# Shaping a minibinder against translation initiation factor 5A

The surface covered by the binder was a stretch of β-strands and neighbouring loops on translation initiation factor 5A from Methanococcus vannielii, where nonpolar side chains lay among charged ones. The binder was a helical miniprotein of 63 residues. All structures and outcomes here were computed, and none was confirmed by experiment.

Target sequence: MAGTKPGDLGQVKVGQYVVIDGIACRVMDTAHSKPGKHGGAKVRMVAVGIFEPVKKEYVGPAGSRIDIPLIDKRKGQVLALMGDQVQIMDMESFETLEIPMPEDVEGIESGAEVEYFEAMDRYKITRVIGK

Starting binder: SEKERLEREFREAHARGDQAAFERVFLRARPLMGFTGPPGPDFDVEDWTVSDVNNFLALLRAA

Predicted structure:
């Protein structure tokens, strides 16, 4: 899948990211178990979608593959508020992007500096880092 | 209730940037969500945003 790399389910930690059912998610908890002396270790996890808060549960062998989304953390300056969208300028590339207005980030206004990230061609403003 | 107390403690620890308290409350909440045993010695919640906290607490409330 584009914008991902292969990962090891048994190495995924709480707070890291995984792709489940084609959805980029952040891992909220994991549990490892051994079903018996002769059975391989299992990993059970619960994760929530980054861009839509969809709950995902996943279970598999500890040595099995899971895809890891490539996360690109960037800084931008807010140019304009456009209703349910925020127009920003990336501070390295100077590219202008329109990103959904986050519901739980305070302080977004013209001139504010924000951290945002890109994963699998989706974008999210995560916090205000300055003005 | 215990879930309500944990939720309040979790939000307060996160808001003040107290990572050690945040992690202790996380560890207390896990069994209520059906995650018994340790999550492993390394977990990466240092950069959780308010959105991440809200998502975790939604899972706790549903459990």
């Amino acid at each position: 899948m584009a914008g991902t790399k292969p990962g090891d389910l048994g190495q995924v930690k709480v707070g890291q990211y995984v792709v489940i059912d084609g959805i980029a998610c952040r891992v909220m908890d994991t549990a490892h178990s051994k079903p018996g002396k002769h059975g391989g270790a299992k990993v059970r996890m619960v994760a929530v979608g980054i861009f839509e808060p969809v709950k995902k549960e996943y279970v598999g062998p500890a040595g099995s593959r899971i895809d890891i989304p490539l996360i690109d953390k960037r800084k931008g300056q807010v140019l304009a508020l456009m209703g349910d969208q925020v127009q920003i300028m990336d501070m390295e590339s100077f590219e202008t992007l329109e990103i959904p207005m986050p519901e739980d980030v305070e302080g977004i206004e013209s001139g504010a500096e924000v951290e945002y990230f890109e994963a699998m061609d989706r974008y999210k403003i995560t916090r205000v880092i300055g003005k | 209730s215990e879930k309500e107390r944990l939720e309040r403690e979790f939000r307060e620890a996160h808001a003040r940037g107290d990572q050690a308290a945040f992690e202790r409350v996380f560890l207390r909440a896990r069994p209520l969500m059906g995650f018994t045993g340790p999550p492993g010695p390394d977990f990466d919640v240092e950069d959780w945003t308010v959105s991440d906290v809200n998502n975790f607490l939604a899972l706790l409330r549903a459990a």

At the outset, the binder's second helix lay against target V14 and D29, a long loop reached from R44 to K13 and R26, and the third helix covered M28, V46 and V48. Each variant was compared with the baseline, the best design up to that point. Substitutions always refer to the binder.

## 1. A29M/P39V

A29M/P39V gave a predicted gain and became the baseline. In the long loop, P39 had only grazed target T30, whereas V39 packed against target V14. Binder T36 and G37 also formed backbone hydrogen bonds with T30, although binder R30 lost its own. Position 29, in the second helix, had no lasting contact either way. A better seated loop was a plausible explanation, but neither substitution was tested alone.

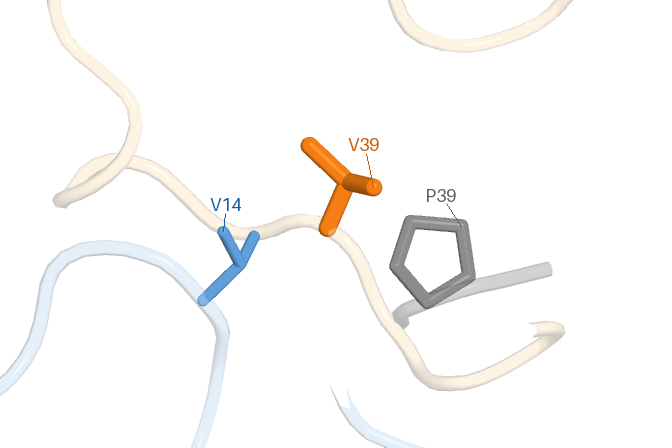
P39V beside target V14, with the old binder laid onto the new pose, the old side chain gray, the new one orange and the target blue. Here and below, any dashes link polar atoms that lie close in one sampled model; the discussion ignores those that don't recur across predictions.

## 2. M33Y

With M33Y, the modelled interface deteriorated sharply. The methionine, in the second helix, had brushed target R44, while the tyrosine found no stable partner. The binder shifted, losing the backbone hydrogen bond from its G34 to R44 and the packing of its F26 and R30 on target D29. The rigid ring may have been hard to accommodate there.

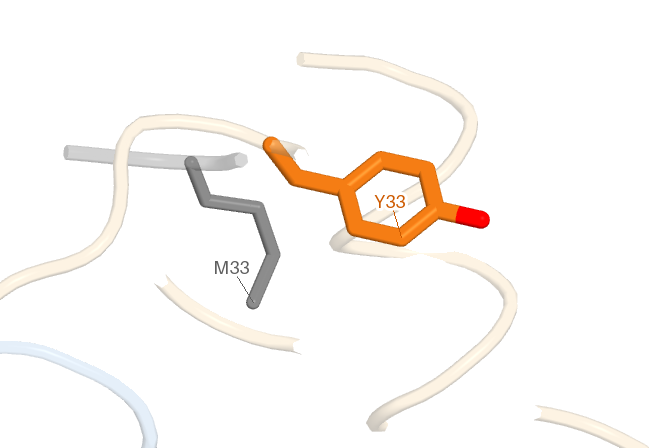
M33Y, with the old binder laid onto the new pose and no target residue near enough to draw.

## 3. F35R

F35R was predicted to bind worse. The loop phenylalanine had spread across target D29, T30, A31, R44 and V46. Arginine touched only D29, forming a salt bridge that apparently did not make up for the lost coverage. Its positive charge may also have been unwelcome near R44.

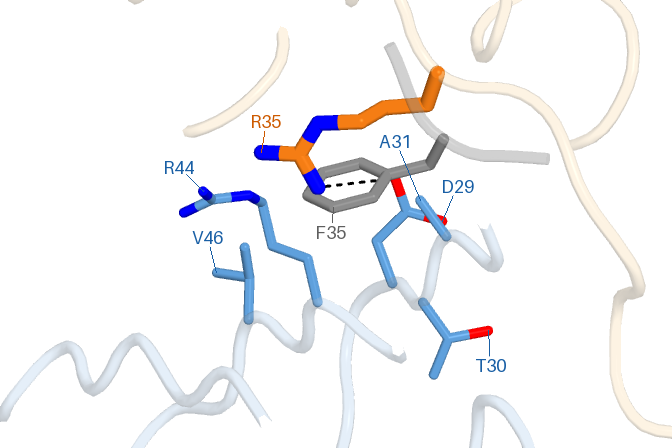
F35R with target D29, T30, A31, R44 and V46.

## 4. L59N

L59N brought a large predicted loss. Leucine, in the third helix, had packed against target M28, V46 and K55, while asparagine kept only a hydrogen bond to K55. A short polar amide was probably a poor cover for this largely nonpolar patch.

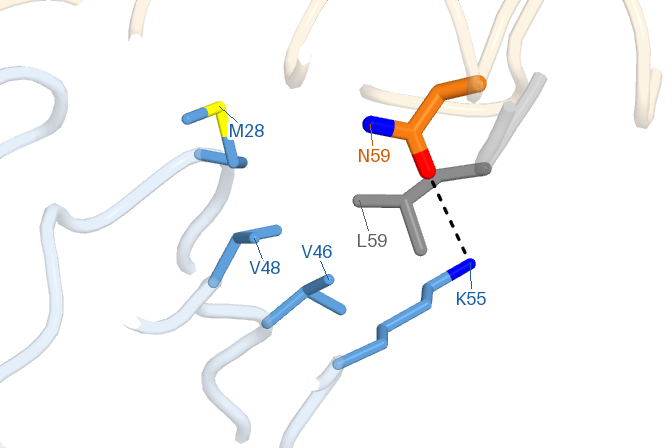
L59N with target M28, V46, V48 and K55.

## 5. F35Q

F35Q was predicted to be tolerated, with no real change, and the baseline stayed. Glutamine gave up the ring's broad coverage but packed on target D29 and hydrogen-bonded to it. Next door, binder T36 gained hydrogen bonds to target T30 and H32. These may have compensated, suggesting that the loop had more than one way to settle.

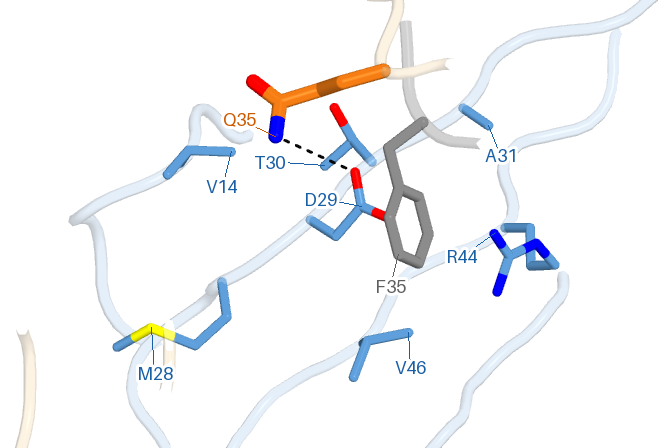
F35Q with target V14, M28, D29, T30, A31, R44 and V46.

## 6. F26L/D42E

For F26L/D42E, predicted affinity was much lower. F26, in the second helix, had rested on target V14 and D29, and loop residue D42 had hydrogen-bonded to target Q16. Neither replacement held a contact. Both substitutions preserved chemical character, so shape and reach probably mattered, though their shares could not be separated.

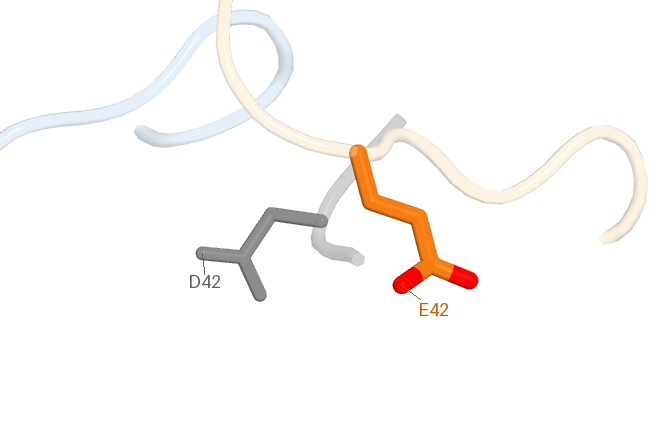
D42E, with the old binder laid onto the new pose and no target residue within drawing range.

## 7. G40D/P41I

G40D/P41I improved the modelled interface, and both substitutions were carried forward. G40 had hardly reached target K13, but D40 packed against it and formed a backbone hydrogen bond with target V14. I41 lightly touched both, where proline had made no steady contact. Binder D42 also engaged K13 and the V14 backbone, while T36 and G37 let go of target T30. Replacing glycine and proline together may have reshaped the loop to fit this edge.

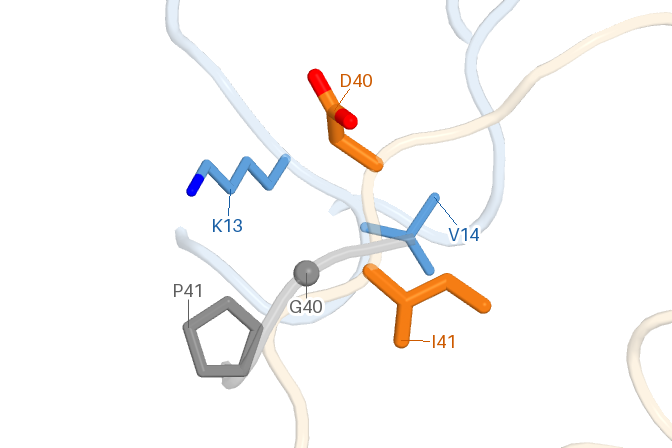
G40D/P41I beside target K13 and V14, with the old binder laid onto the new pose.

## 8. D47G/L59H

D47G/L59H was predicted to be severely damaging. Loop residue D47 had formed salt bridges with target R26 and K73, which glycine could not supply. Histidine at 59 still touched target V48 and K55 but no longer M28 or V46. Charge pairing and nonpolar packing disappeared together, and either could have driven the result.

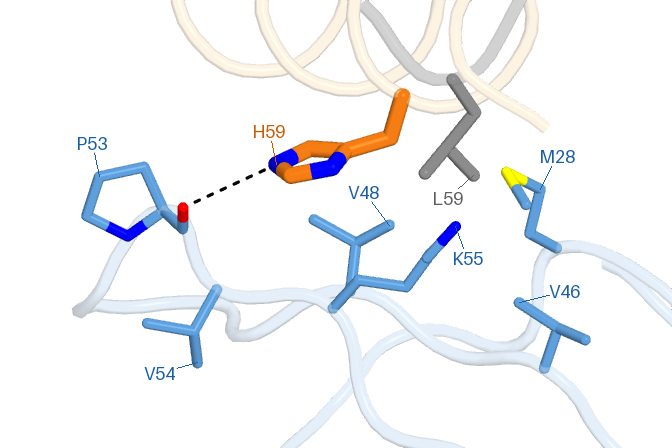
L59H with target M28, V46, V48, P53, V54 and K55.

## 9. F56Y

F56Y was predicted to bind better and became the new baseline. The ring, in the third helix, stayed on target M28, while the tyrosine added a hydrogen bond to target D29. A hydroxyl seemed well suited to this boundary between nonpolar and acidic surface. Farther away, binder D40 and D42 traded their backbone bonds to target V14 for salt bridges with K13, which may also have contributed.

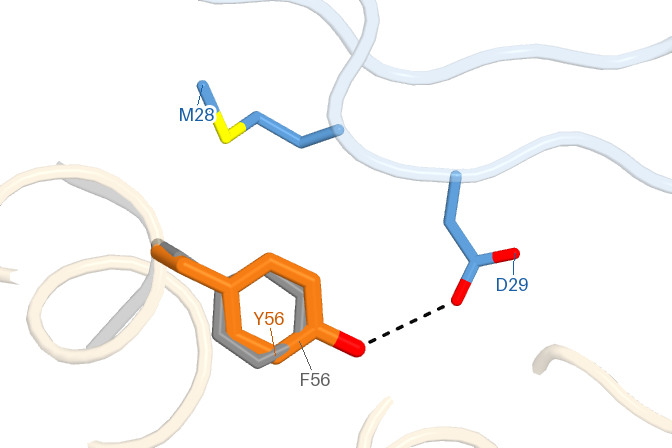
F56Y with target M28 and D29.

## 10. F35L

F35L lowered predicted affinity steeply. Phenylalanine had covered target D29 to A31 and R44 to V46, but leucine reached only D29, and binder G34 lost its backbone bond to R44. Nonpolar character alone was evidently insufficient. Leucine offered neither the ring's breadth nor the hydrogen bonding that glutamine had shown on an earlier baseline.

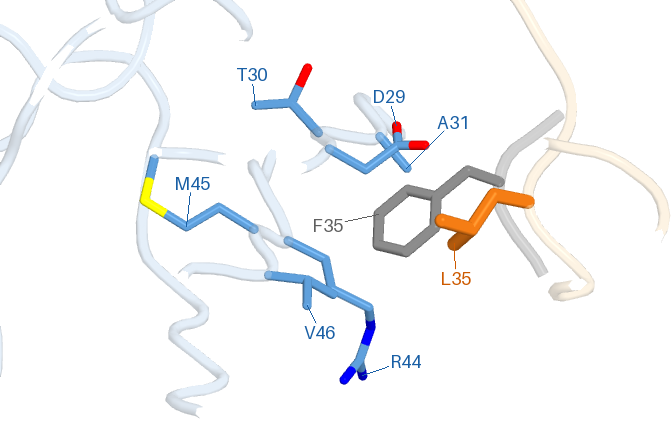
F35L with target D29, T30, A31, R44, M45 and V46.

## 11. N54S

N54S left predicted binding about the same and was not kept. The asparagine, in the third helix, had only skimmed target D104, and serine made no steady contact. This peripheral position seemed to contribute little.

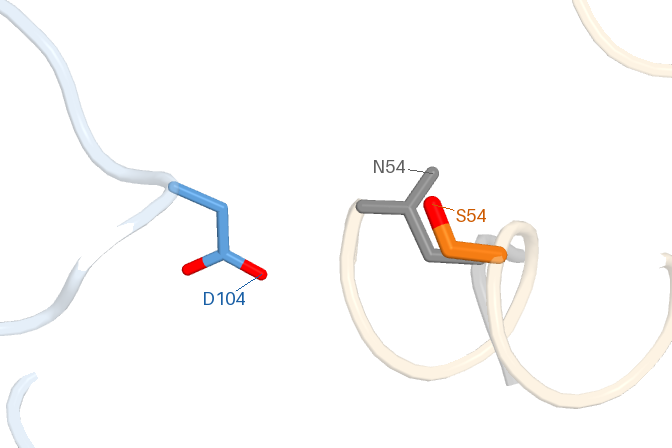
N54S with target D104.

## 12. F26K/E46M

F26K/E46M produced a large predicted loss. In the baseline, F26 had packed on target V14, and the backbone of loop residue E46 had hydrogen-bonded to target R127. The variant could not be placed on the target with confidence, so its contacts offered no explanation. Lysine next to a valine was a reasonable suspect, but the pair also removed an acid near a basic residue.

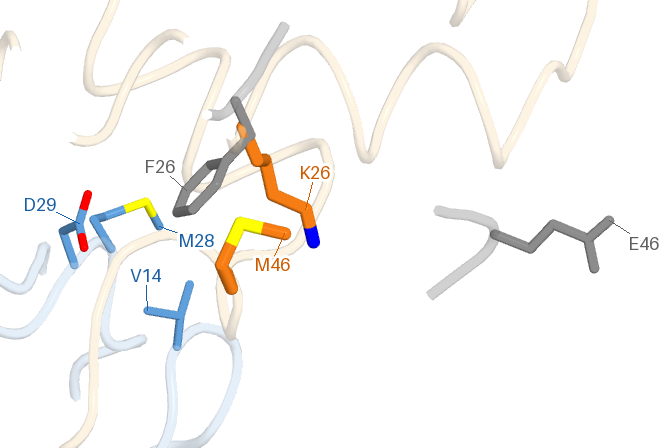
F26K/E46M laid onto the earlier design's pose, with target V14, M28 and D29.

## 13. T49G/Y56F

T49G/Y56F was predicted to bind far worse. Glycine removed the packing of binder T49 on target T126, just before the third helix. Phenylalanine at 56 stayed on target M28 but could not hydrogen-bond to D29. Undoing the earlier gain probably explained part of the drop, and a more flexible loop may have added to it.

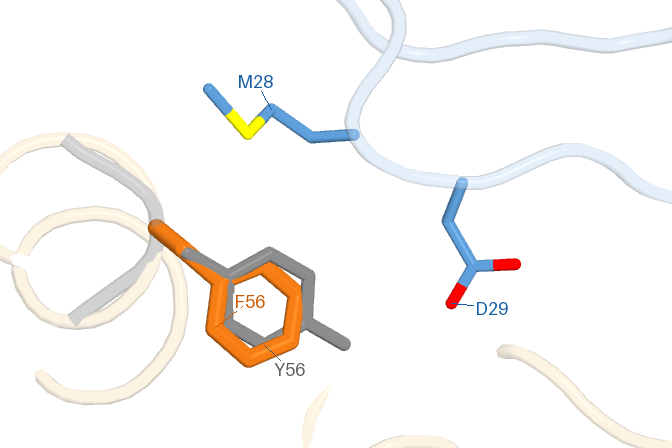
Y56F with target M28 and D29.

## 14. F26N

With F26N, the modelled interface deteriorated greatly. Asparagine did not keep the ring's contact with target V14. Binder R30, G34 and F35 also lost contacts with target D29, R44 and T30, respectively. This single substitution suggested that the large ring helped position the second helix and the following loop, consistent with both earlier pairs that replaced it.

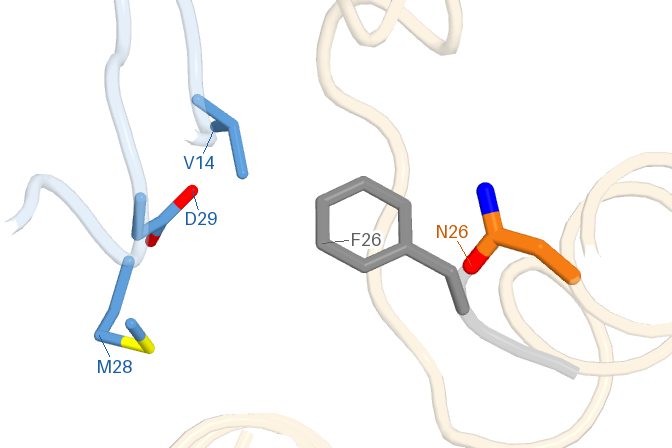
F26N with target V14, M28 and D29.

## 15. L59Q

L59Q was predicted to be highly damaging. Leucine had contacted target M28, V46, V48 and K55, and glutamine retained only V46. Although longer than asparagine, it too placed an amide on a patch that appeared to prefer hydrocarbon.

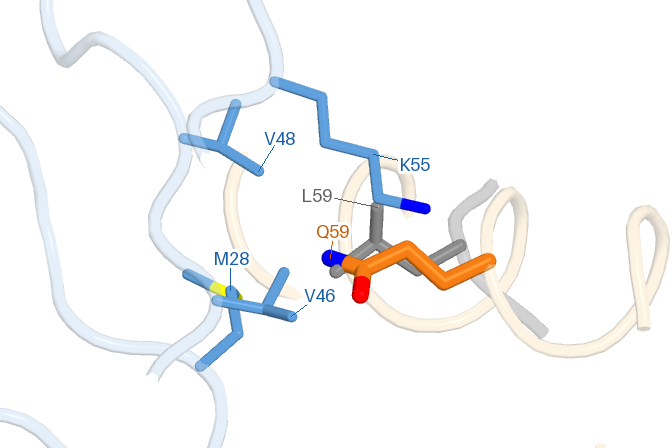
L59Q with target M28, V46, V48 and K55.

## 16. L59V

L59V gave a predicted loss, plain but smaller than those of the amides. Valine held on to target V46 and K55 but fell short of M28 and V48. Its nonpolar character probably suited the patch, while its shorter side chain left part of it uncovered.

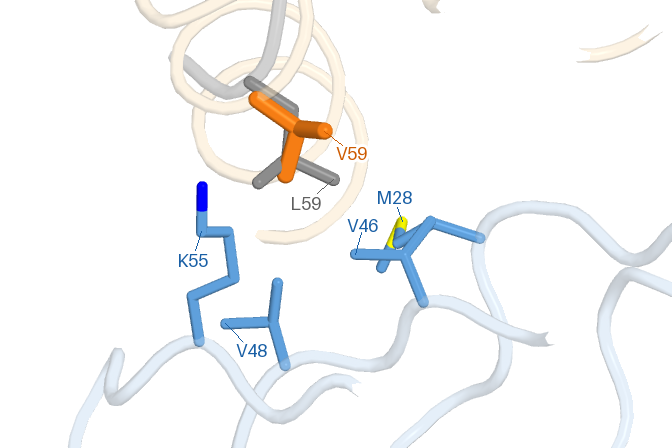
L59V with target M28, V46, V48 and K55.

## 17. V50E/N55Q

Predicted affinity fell a long way with V50E/N55Q, both in the third helix. V50 had lightly touched target D104, whereas glutamate packed against it. Q55 contacted target V48 just as asparagine had. Bringing acidic side chains together may have been costly, but the contacts did not clearly account for so large a drop.

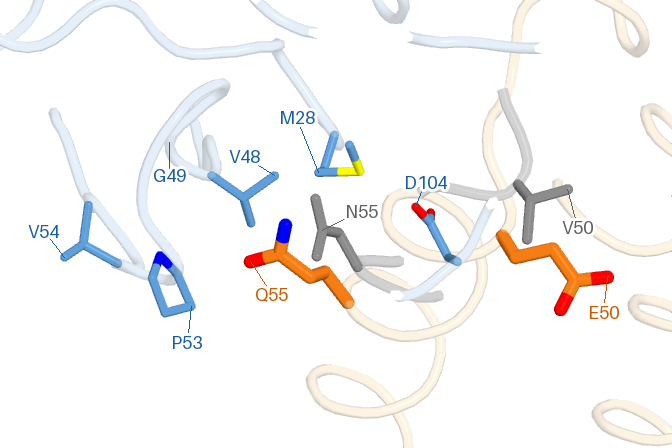
V50E/N55Q with target M28, V48, G49, P53, V54 and D104.

## 18. V50L/D52K

V50L/D52K was predicted to bind much worse. Leucine lost valine's faint contact with target D104. D52, also in the third helix, had formed a salt bridge with target R26, and lysine put a positive charge beside that arginine. Repulsion was the likelier cause, although D52K was never tried alone.

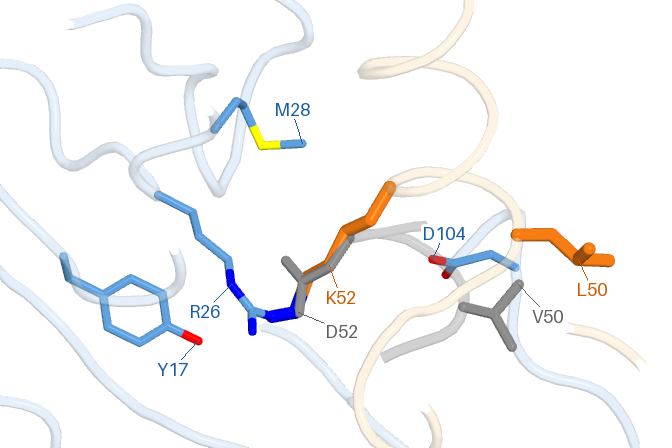
V50L/D52K with target Y17, R26, M28 and D104.

## What the predictions favored

The best design came from variant 9 and carried A29M/P39V/G40D/P41I/F56Y. Its modelled interface was confident, and it was predicted to bind far better than the starting design.

Final binder: SEKERLEREFREAHARGDQAAFERVFLRMRPLMGFTGPVDIDFDVEDWTVSDVNNYLALLRAA

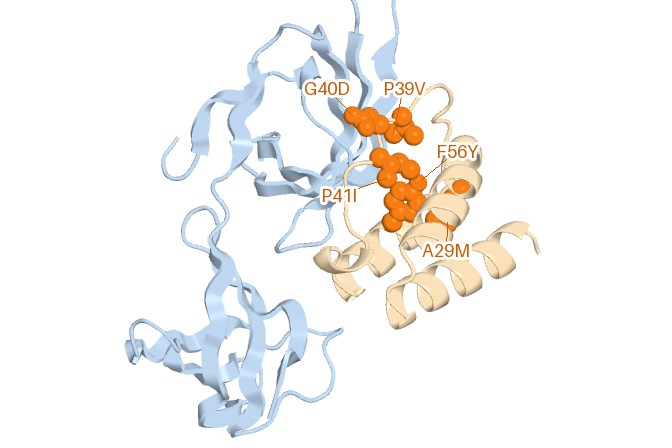
The whole final complex, with the target pale blue, the binder pale orange and side chains that differ from the start as orange spheres.

The predictions favored well-fitted nonpolar cover: phenylalanine at binder position 26 against target V14, and leucine at 59 across target M28, V46 and V48. At 56 they preferred tyrosine, which covered M28 and hydrogen-bonded to D29. Position 35 was served by a broad phenylalanine or, on the one baseline tested, about equally by glutamine.

Around these residues, the favored design met the target's bases with acids: binder D40 and D42 at K13, D47 at R26 and K73, and D52 at R26. The evidence for those charges, and for keeping binder T49 and V50, came from paired substitutions and was less direct. Binder R30 supplied the opposite pairing, with target D29.

The predictions argued against polar or shorter side chains at binder position 59, removal of the ring at 26, leucine or arginine at 35, tyrosine at 33 and, more tentatively, a positive charge facing target R26.